Designing a minibinder for a bacterial Knr4/Smi1-like protein

The target is a bacterial protein containing a Knr4/Smi1-like domain, and the binder is a helical miniprotein of 79 residues.

Target sequence: MKIEHLEERVNDYRNSIKTVVDKRMLWKNKTKDILLKTLQGIVQQYDIGWKVQELSWIHNNEAINITFDSFPQELIDCTNLIPAYQFLPGGALIFSQSYNGDIYVFMLFPEIENKPQENSMIELGVYAPESITQKFIIEKVDEFLKEIIKWEVPSLKNKVGY

Starting binder: SRIEKLEREMLELAEEYSKKPFTELNQMAFFTKAYFLAEKYLEKEDLEKVEDIITKIAEKYPQFKEIFERLKKAIRNIN

Predicted structure:
């Protein structure tokens, strides 16, 4: 008796591995550079205390981030607070490789010393590397800034159905 | 001191994340925050002191040992 359905499953498995490899190669050969170039262009055009960050972490997965160094200087000056807030993580938008070659897109809110947040992170989605275009990146930065603004000025509500 | 502040802040971060599910997303978030802390202190302290603190904390949180080893490698590339 032939085992033709098992052969089909084995070929499906081989193809799934190729898909993951192709996604990881696409990151290395193209997507990472699009991220770096687009985010660096944004940071250069809008000088608001953010920078591009490149990280390599577990399993040689890489991430390209746009991060704020600390609280905005205007807030620090206005409150006369001790500069300890300068050492807390600022808000960040992260584009990170995952094990399967897809890209996690998420953000971290700024942290305030001794002020735990209900949600310190928002998942913006999981995307194939080919989806990460210049337009896509700009849209995610826009989403990131909207969330930071809501975090800073919670009384400013988005009007639904207006 | 600065090095005592780094140790305290990194310990607080590790304790916070030890209470979270050990998902890929939480590990990346933890790594990103830990890198930010280490980067800030590296300006004022030599690399060996920062690496020694990271090693000390990794002994207390064995579940993060691989993350902390990768963190030490990452900070060696800071200019």

The site is a face of β-strands with neighbouring loops and a short helical stretch. Target residues Leu55, Trp57, Phe106 and Leu108 provide greasy surface, mixed with charged groups such as Lys51 and Glu123. The binder lays its second helix across this face, while its fourth reaches target Trp57 and Ile58. All structures and outcomes here are computed, and none has been checked by experiment. Each design mutates the reference, meaning the best binder so far, and is compared with it.

1. Glu16 to Pro with Glu39 to Arg makes predicted binding much weaker. Binder Glu39 forms a salt bridge with target Lys51, whereas arginine sets positive against positive. Position 16 makes no lasting contact, but proline could disrupt the first helix, so either mutation may be responsible.

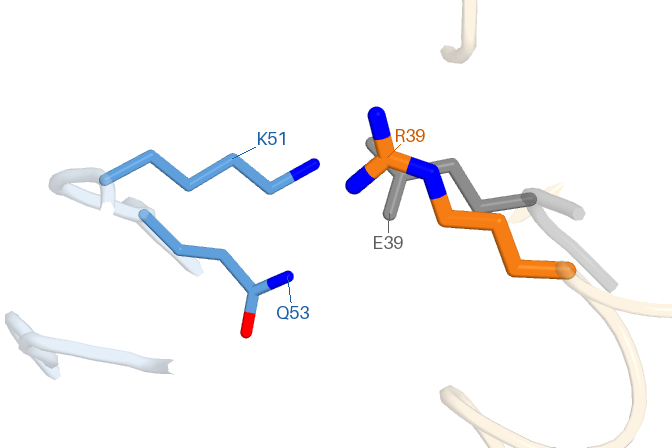
Glu39 to Arg near target Lys51 and Gln53, with the old side chain gray, the new one orange and target residues blue. Each close-up shows one of several predicted models, with close polar atoms joined by dashes; the text counts only contacts that most of the models share.

2. With Glu24 to Tyr and Lys33 to Gln, predicted binding is far weaker. In the reference, Glu24 hydrogen-bonds to the backbone of target Tyr99, and Lys33 pairs with target Glu111. The mutant cannot be placed reliably, so its contacts offer no explanation.

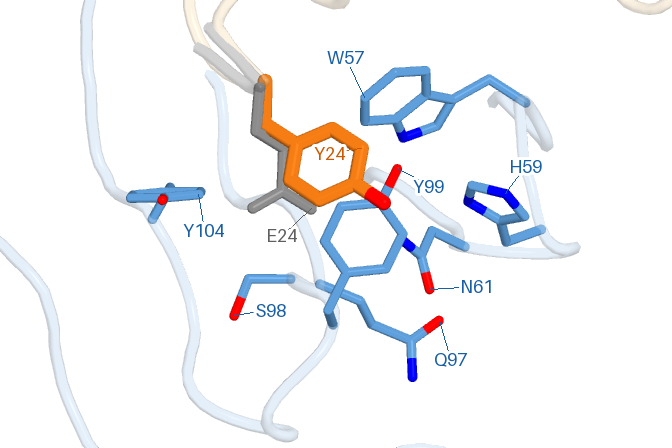
Glu24 to Tyr, laid onto the reference pose, near target Ser98, Tyr99 and Tyr104.

3. Tyr35 to Glu plus Leu37 to Arg weakens predicted binding. Glu35 hydrogen-bonds to target Gln53, and Arg37 gains a salt bridge with target Glu111. These polar gains may not repay the loss of the tyrosine ring lying against target Gln53 and Leu55.

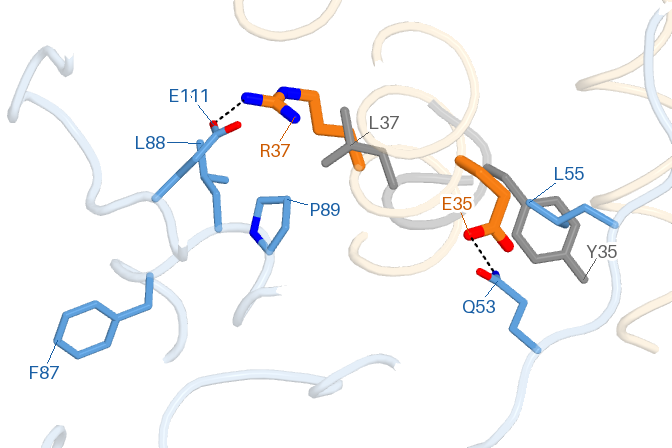
Tyr35 to Glu and Leu37 to Arg, with target Gln53, Leu55 and Glu111.

4. Phe36 to Leu gives stronger predicted binding. Leucine keeps the contact with target Pro89 and adds Thr67, while binder Glu39 gains a hydrogen bond to target Gln53. The smaller side chain probably lets the second helix settle better. This design becomes the reference.

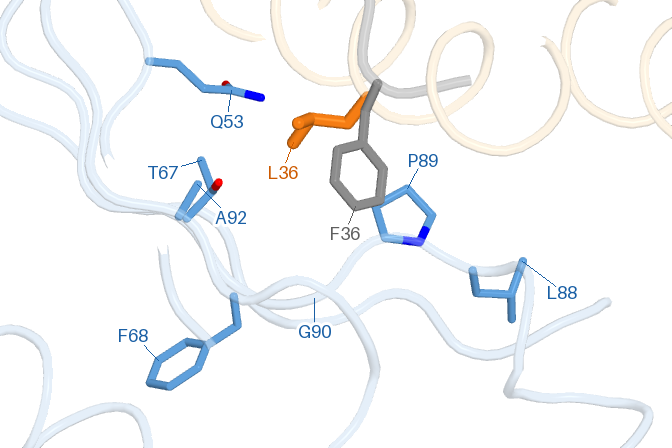
Phe36 to Leu beside target Thr67 and Pro89.

5. Glu66 to Gln leaves predicted binding essentially unchanged. Glutamate rests against target Ile58, and glutamine only grazes it. Neither the charge nor this fourth-helix contact seems to matter much, and the reference stays.

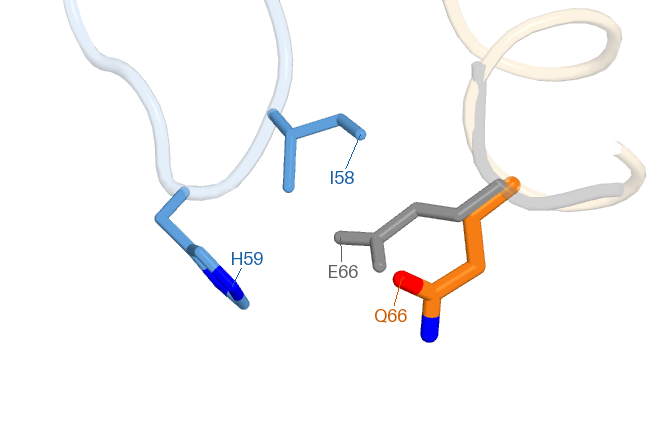
Glu66 to Gln near target Ile58 and His59.

6. After Leu25 to Asp and Tyr41 to Phe, predicted binding is much weaker. Leu25 nestles among target Tyr104, Phe106, Met121 and Glu123. Aspartate keeps only the Tyr104 contact and brings its negative charge close to Glu123. That is the likelier cause, since either ring at binder position 41 merely brushes the target.

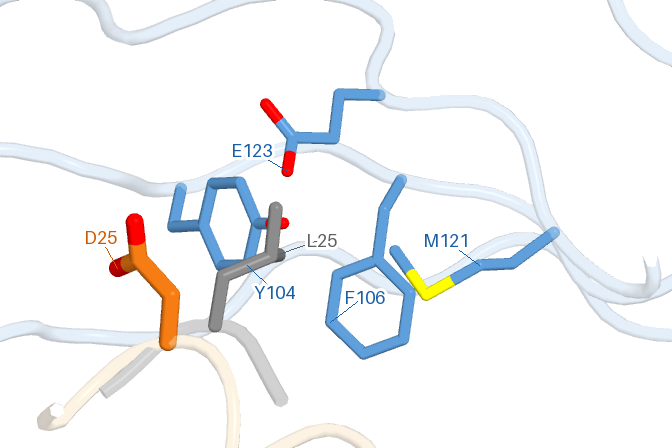
Leu25 to Asp among target Tyr104, Phe106, Met121 and Glu123.

7. Lys40 to Tyr makes no real difference to predicted binding. Lysine lies along target Phe87 and Leu88 and hydrogen-bonds to the backbone of Asp69. Tyrosine bonds to the Phe87 backbone instead, apparently an even trade, and is not kept.

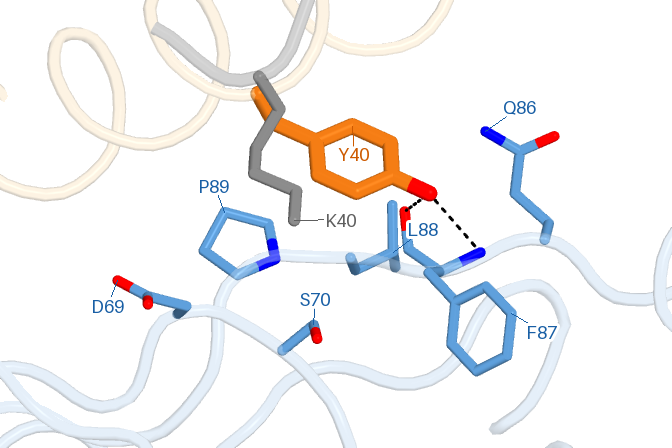
Lys40 to Tyr near target Asp69, Phe87 and Leu88.

8. Lys40 to Gln also holds predicted binding level. Glutamine preserves the bond to the target Asp69 backbone and rests on Leu88 and Pro89. A positive charge seems unnecessary here, though the reference retains lysine.

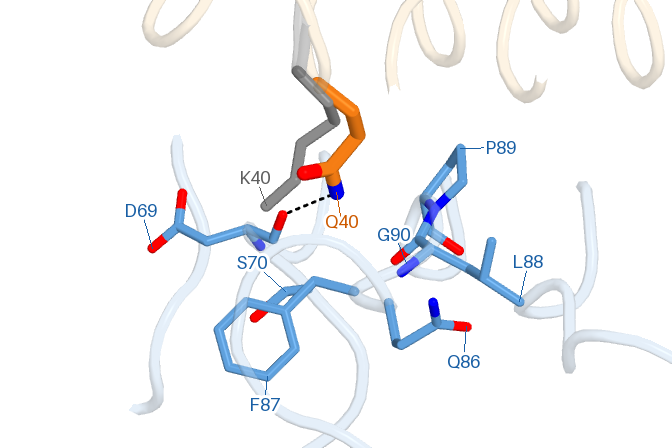
Lys40 to Gln near target Asp69, Leu88 and Pro89.

9. Glu24 to Lys sharply weakens predicted binding, and no dependable pose emerges. Glutamate sits against target Trp57, Ser98 and Tyr104, bonded to the Tyr99 backbone. A lysine side chain cannot accept a hydrogen bond as a carboxylate does, which may explain why this single mutation costs so much.

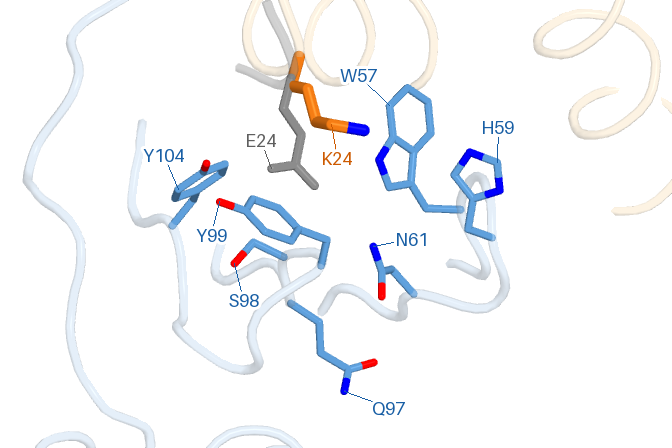
Glu24 to Lys near target Trp57, Ser98, Tyr99 and Tyr104.

10. For Glu66 to Thr, predicted binding is about the same. Threonine maintains the contact with target Ile58, and small shifts elsewhere appear to cancel. The position again looks permissive, and the reference is unchanged.

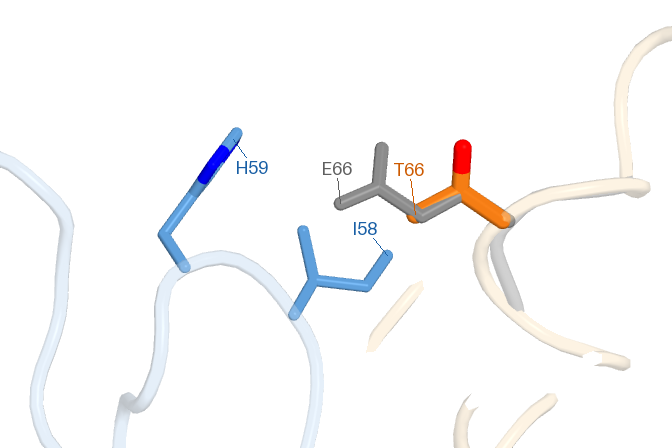
Glu66 to Thr beside target Ile58 and His59.

11. Glu24 to Leu yields far weaker predicted binding. Leucine still touches target Trp57 and Ser98 but loses Tyr104 and the hydrogen bond to Tyr99. Together with the lysine result, this suggests that the spot needs a well-placed acceptor, which hydrophobic bulk cannot replace.

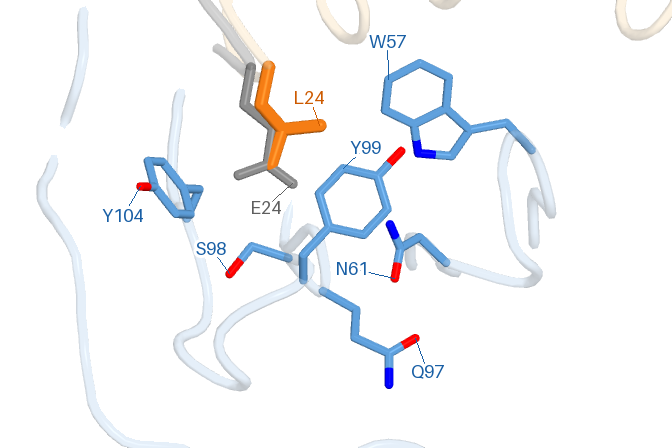
Glu24 to Leu near target Trp57, Ser98 and Tyr99.

12. Ala29 to Val with Thr32 to Ile strengthens predicted binding. Where alanine scarcely reaches target Phe106 and Met121, valine sits against both. Ile32 keeps threonine's contact with target Ile94, though not Leu108, and replaces a hydroxyl with hydrocarbon. A better match to the greasy strand surface is plausible, but the credit cannot be divided. Both mutations join Leu36 in the new reference.

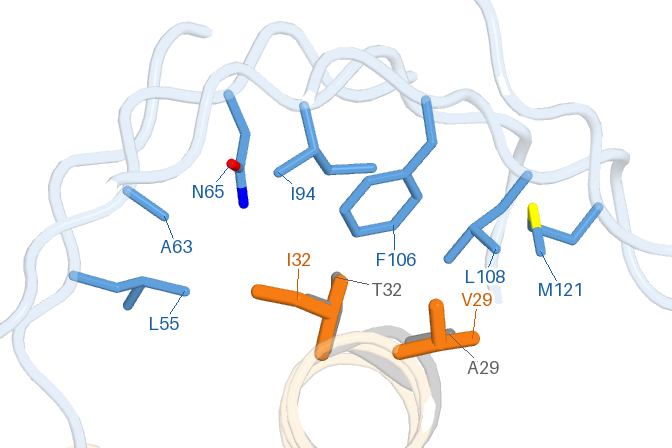
Ala29 to Val and Thr32 to Ile over target Ile94, Phe106, Leu108 and Met121.

13. When Phe31 to Leu is combined with Glu66 to Pro, predicted binding is weaker. Phe31 spans target Leu55 and Trp57, but leucine reaches only Trp57, which also loses touch with binder Gln27 and Met28. Pro66 hardly meets target Ile58 and may strain the fourth helix, so the missing ring is only one possible cause.

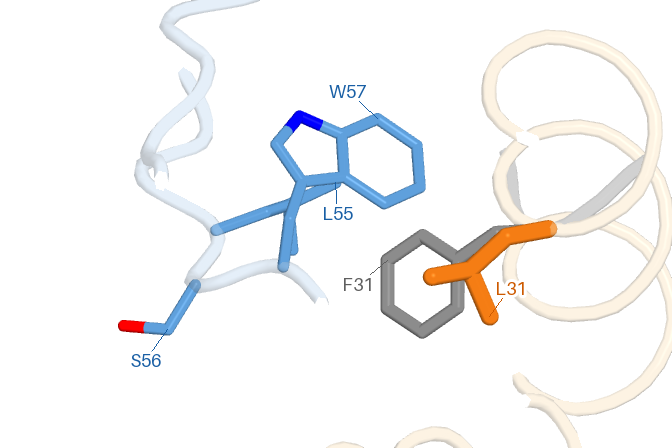
Phe31 to Leu beside target Leu55 and Trp57.

14. Tyr61 to Phe and Arg70 to Gly leave predicted binding much as it was. Binder position 61, in a loop, stays clear of the target. Glycine gives up arginine's contacts with target Trp57 and Ile58, and binder Glu66 loses Ile58 too, suggesting that the fourth helix adds little at the interface. Neither mutation is kept.

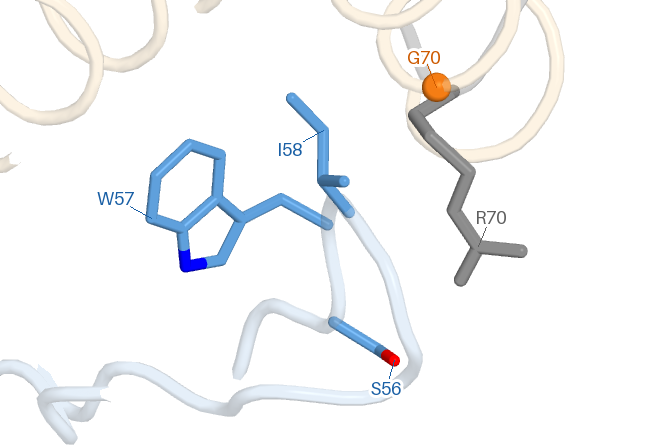
Arg70 to Gly near target Ser56, Trp57 and Ile58.

15. Gln27 to Phe with Leu36 to Phe results in weaker predicted binding. Phe27 only skims target Trp57, against which glutamine rests. Phe36 touches more than leucine does, adding target Thr67, Ala92 and Leu108, yet binder Arg2 and Lys44 lose target Phe87, and Lys40 loses its hydrogen bond. The ring may displace the helix, consistent with design 4, although Phe27 could contribute.

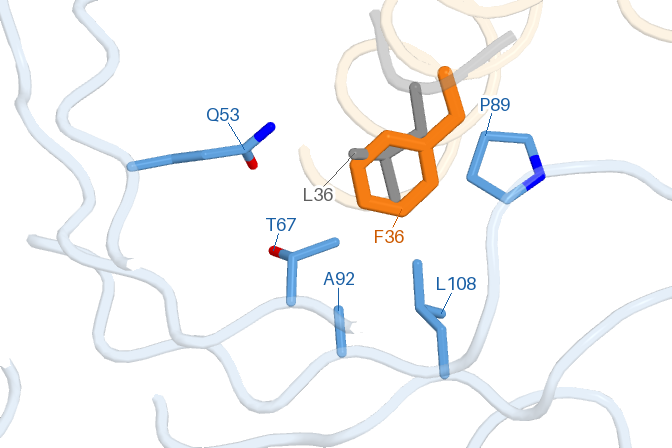
Leu36 to Phe among target Thr67, Pro89, Ala92 and Leu108.

16. With Leu25 to Tyr and Lys33 to Ile, predicted binding is much weaker. Tyr25 retains target Tyr104 and Glu123 and adds Met121. Ile33 still meets target Leu108 but cannot make lysine's hydrogen bond to Ser120. Crowding at position 25 or lost polarity at 33 might contribute, but the contacts do not account for so large a drop.

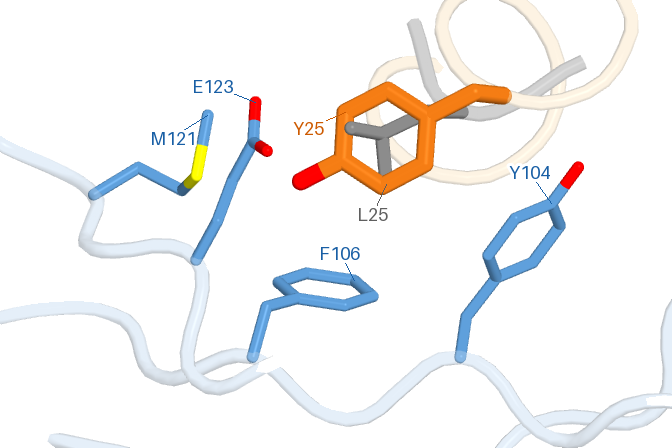
Leu25 to Tyr among target Tyr104, Phe106, Met121 and Glu123.

17. Glu24 to Ala together with Met28 to Glu greatly weakens predicted binding. Ala24 loses contact with the target, including the Tyr99 hydrogen bond. Met28 lies among target Trp57, Ser96, Tyr104 and Phe106. Glutamate there bonds to Ser96 but loses Tyr104 and puts a charge between aromatic rings. Both mutations are plausibly costly.

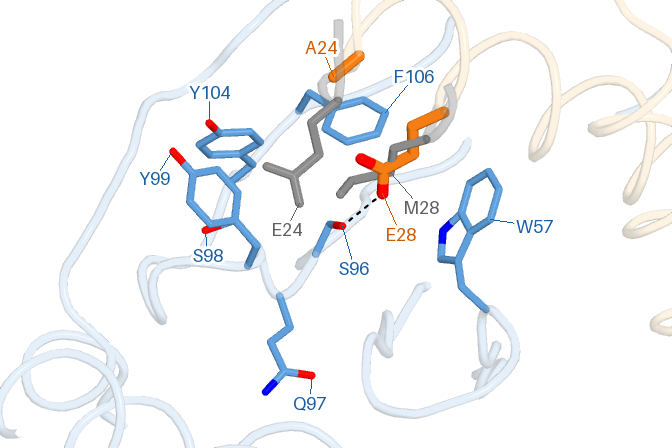
Glu24 to Ala and Met28 to Glu near target Trp57, Ser96, Tyr99 and Phe106.

The best binder overall is design 12, carrying Ala29 to Val, Thr32 to Ile and Phe36 to Leu. Its predicted binding is much stronger than that of the starting binder, and its interface is modelled with confidence.

Final binder: SRIEKLEREMLELAEEYSKKPFTELNQMVFFIKAYLLAEKYLEKEDLEKVEDIITKIAEKYPQFKEIFERLKKAIRNIN

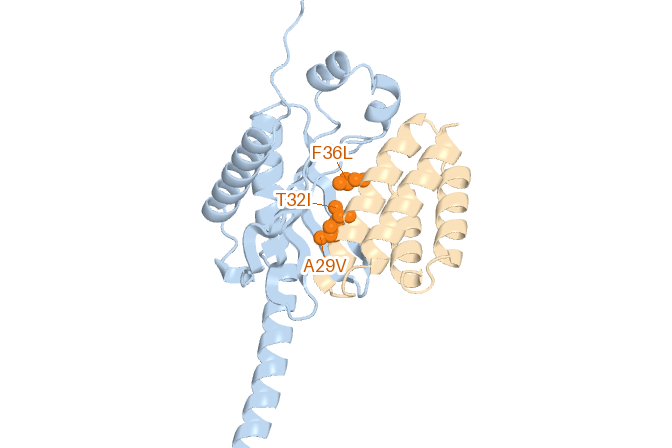
The final complex, with the target pale blue, the binder pale orange and side chains that differ from the start as orange spheres.

Against this target, the predictions favor an interface carried by the binder's second helix. The clearest preference is for Glu24, hydrogen-bonded to the target Tyr99 backbone, since every design replacing it fares far worse. Along the helix they favor moderately sized hydrophobic side chains: Leu25, Met28, Val29 and Ile32 over the target strands, and Leu36 beside target Pro89. Binder Phe31 and Tyr35 appear useful as rings covering target Leu55, Glu39 complements target Lys51, and Lys33 offers both a greasy stem and a polar tip. Apart from Glu24 and Leu36, these preferences rest on paired mutations and are less certain.

Binder positions 40, 66 and 70 look comparatively tolerant. The predictions argue against like charges near target Lys51 or Glu123, acids on the hydrophobic face, aromatic bulk at binder positions 25 and 36, and probably proline within helices.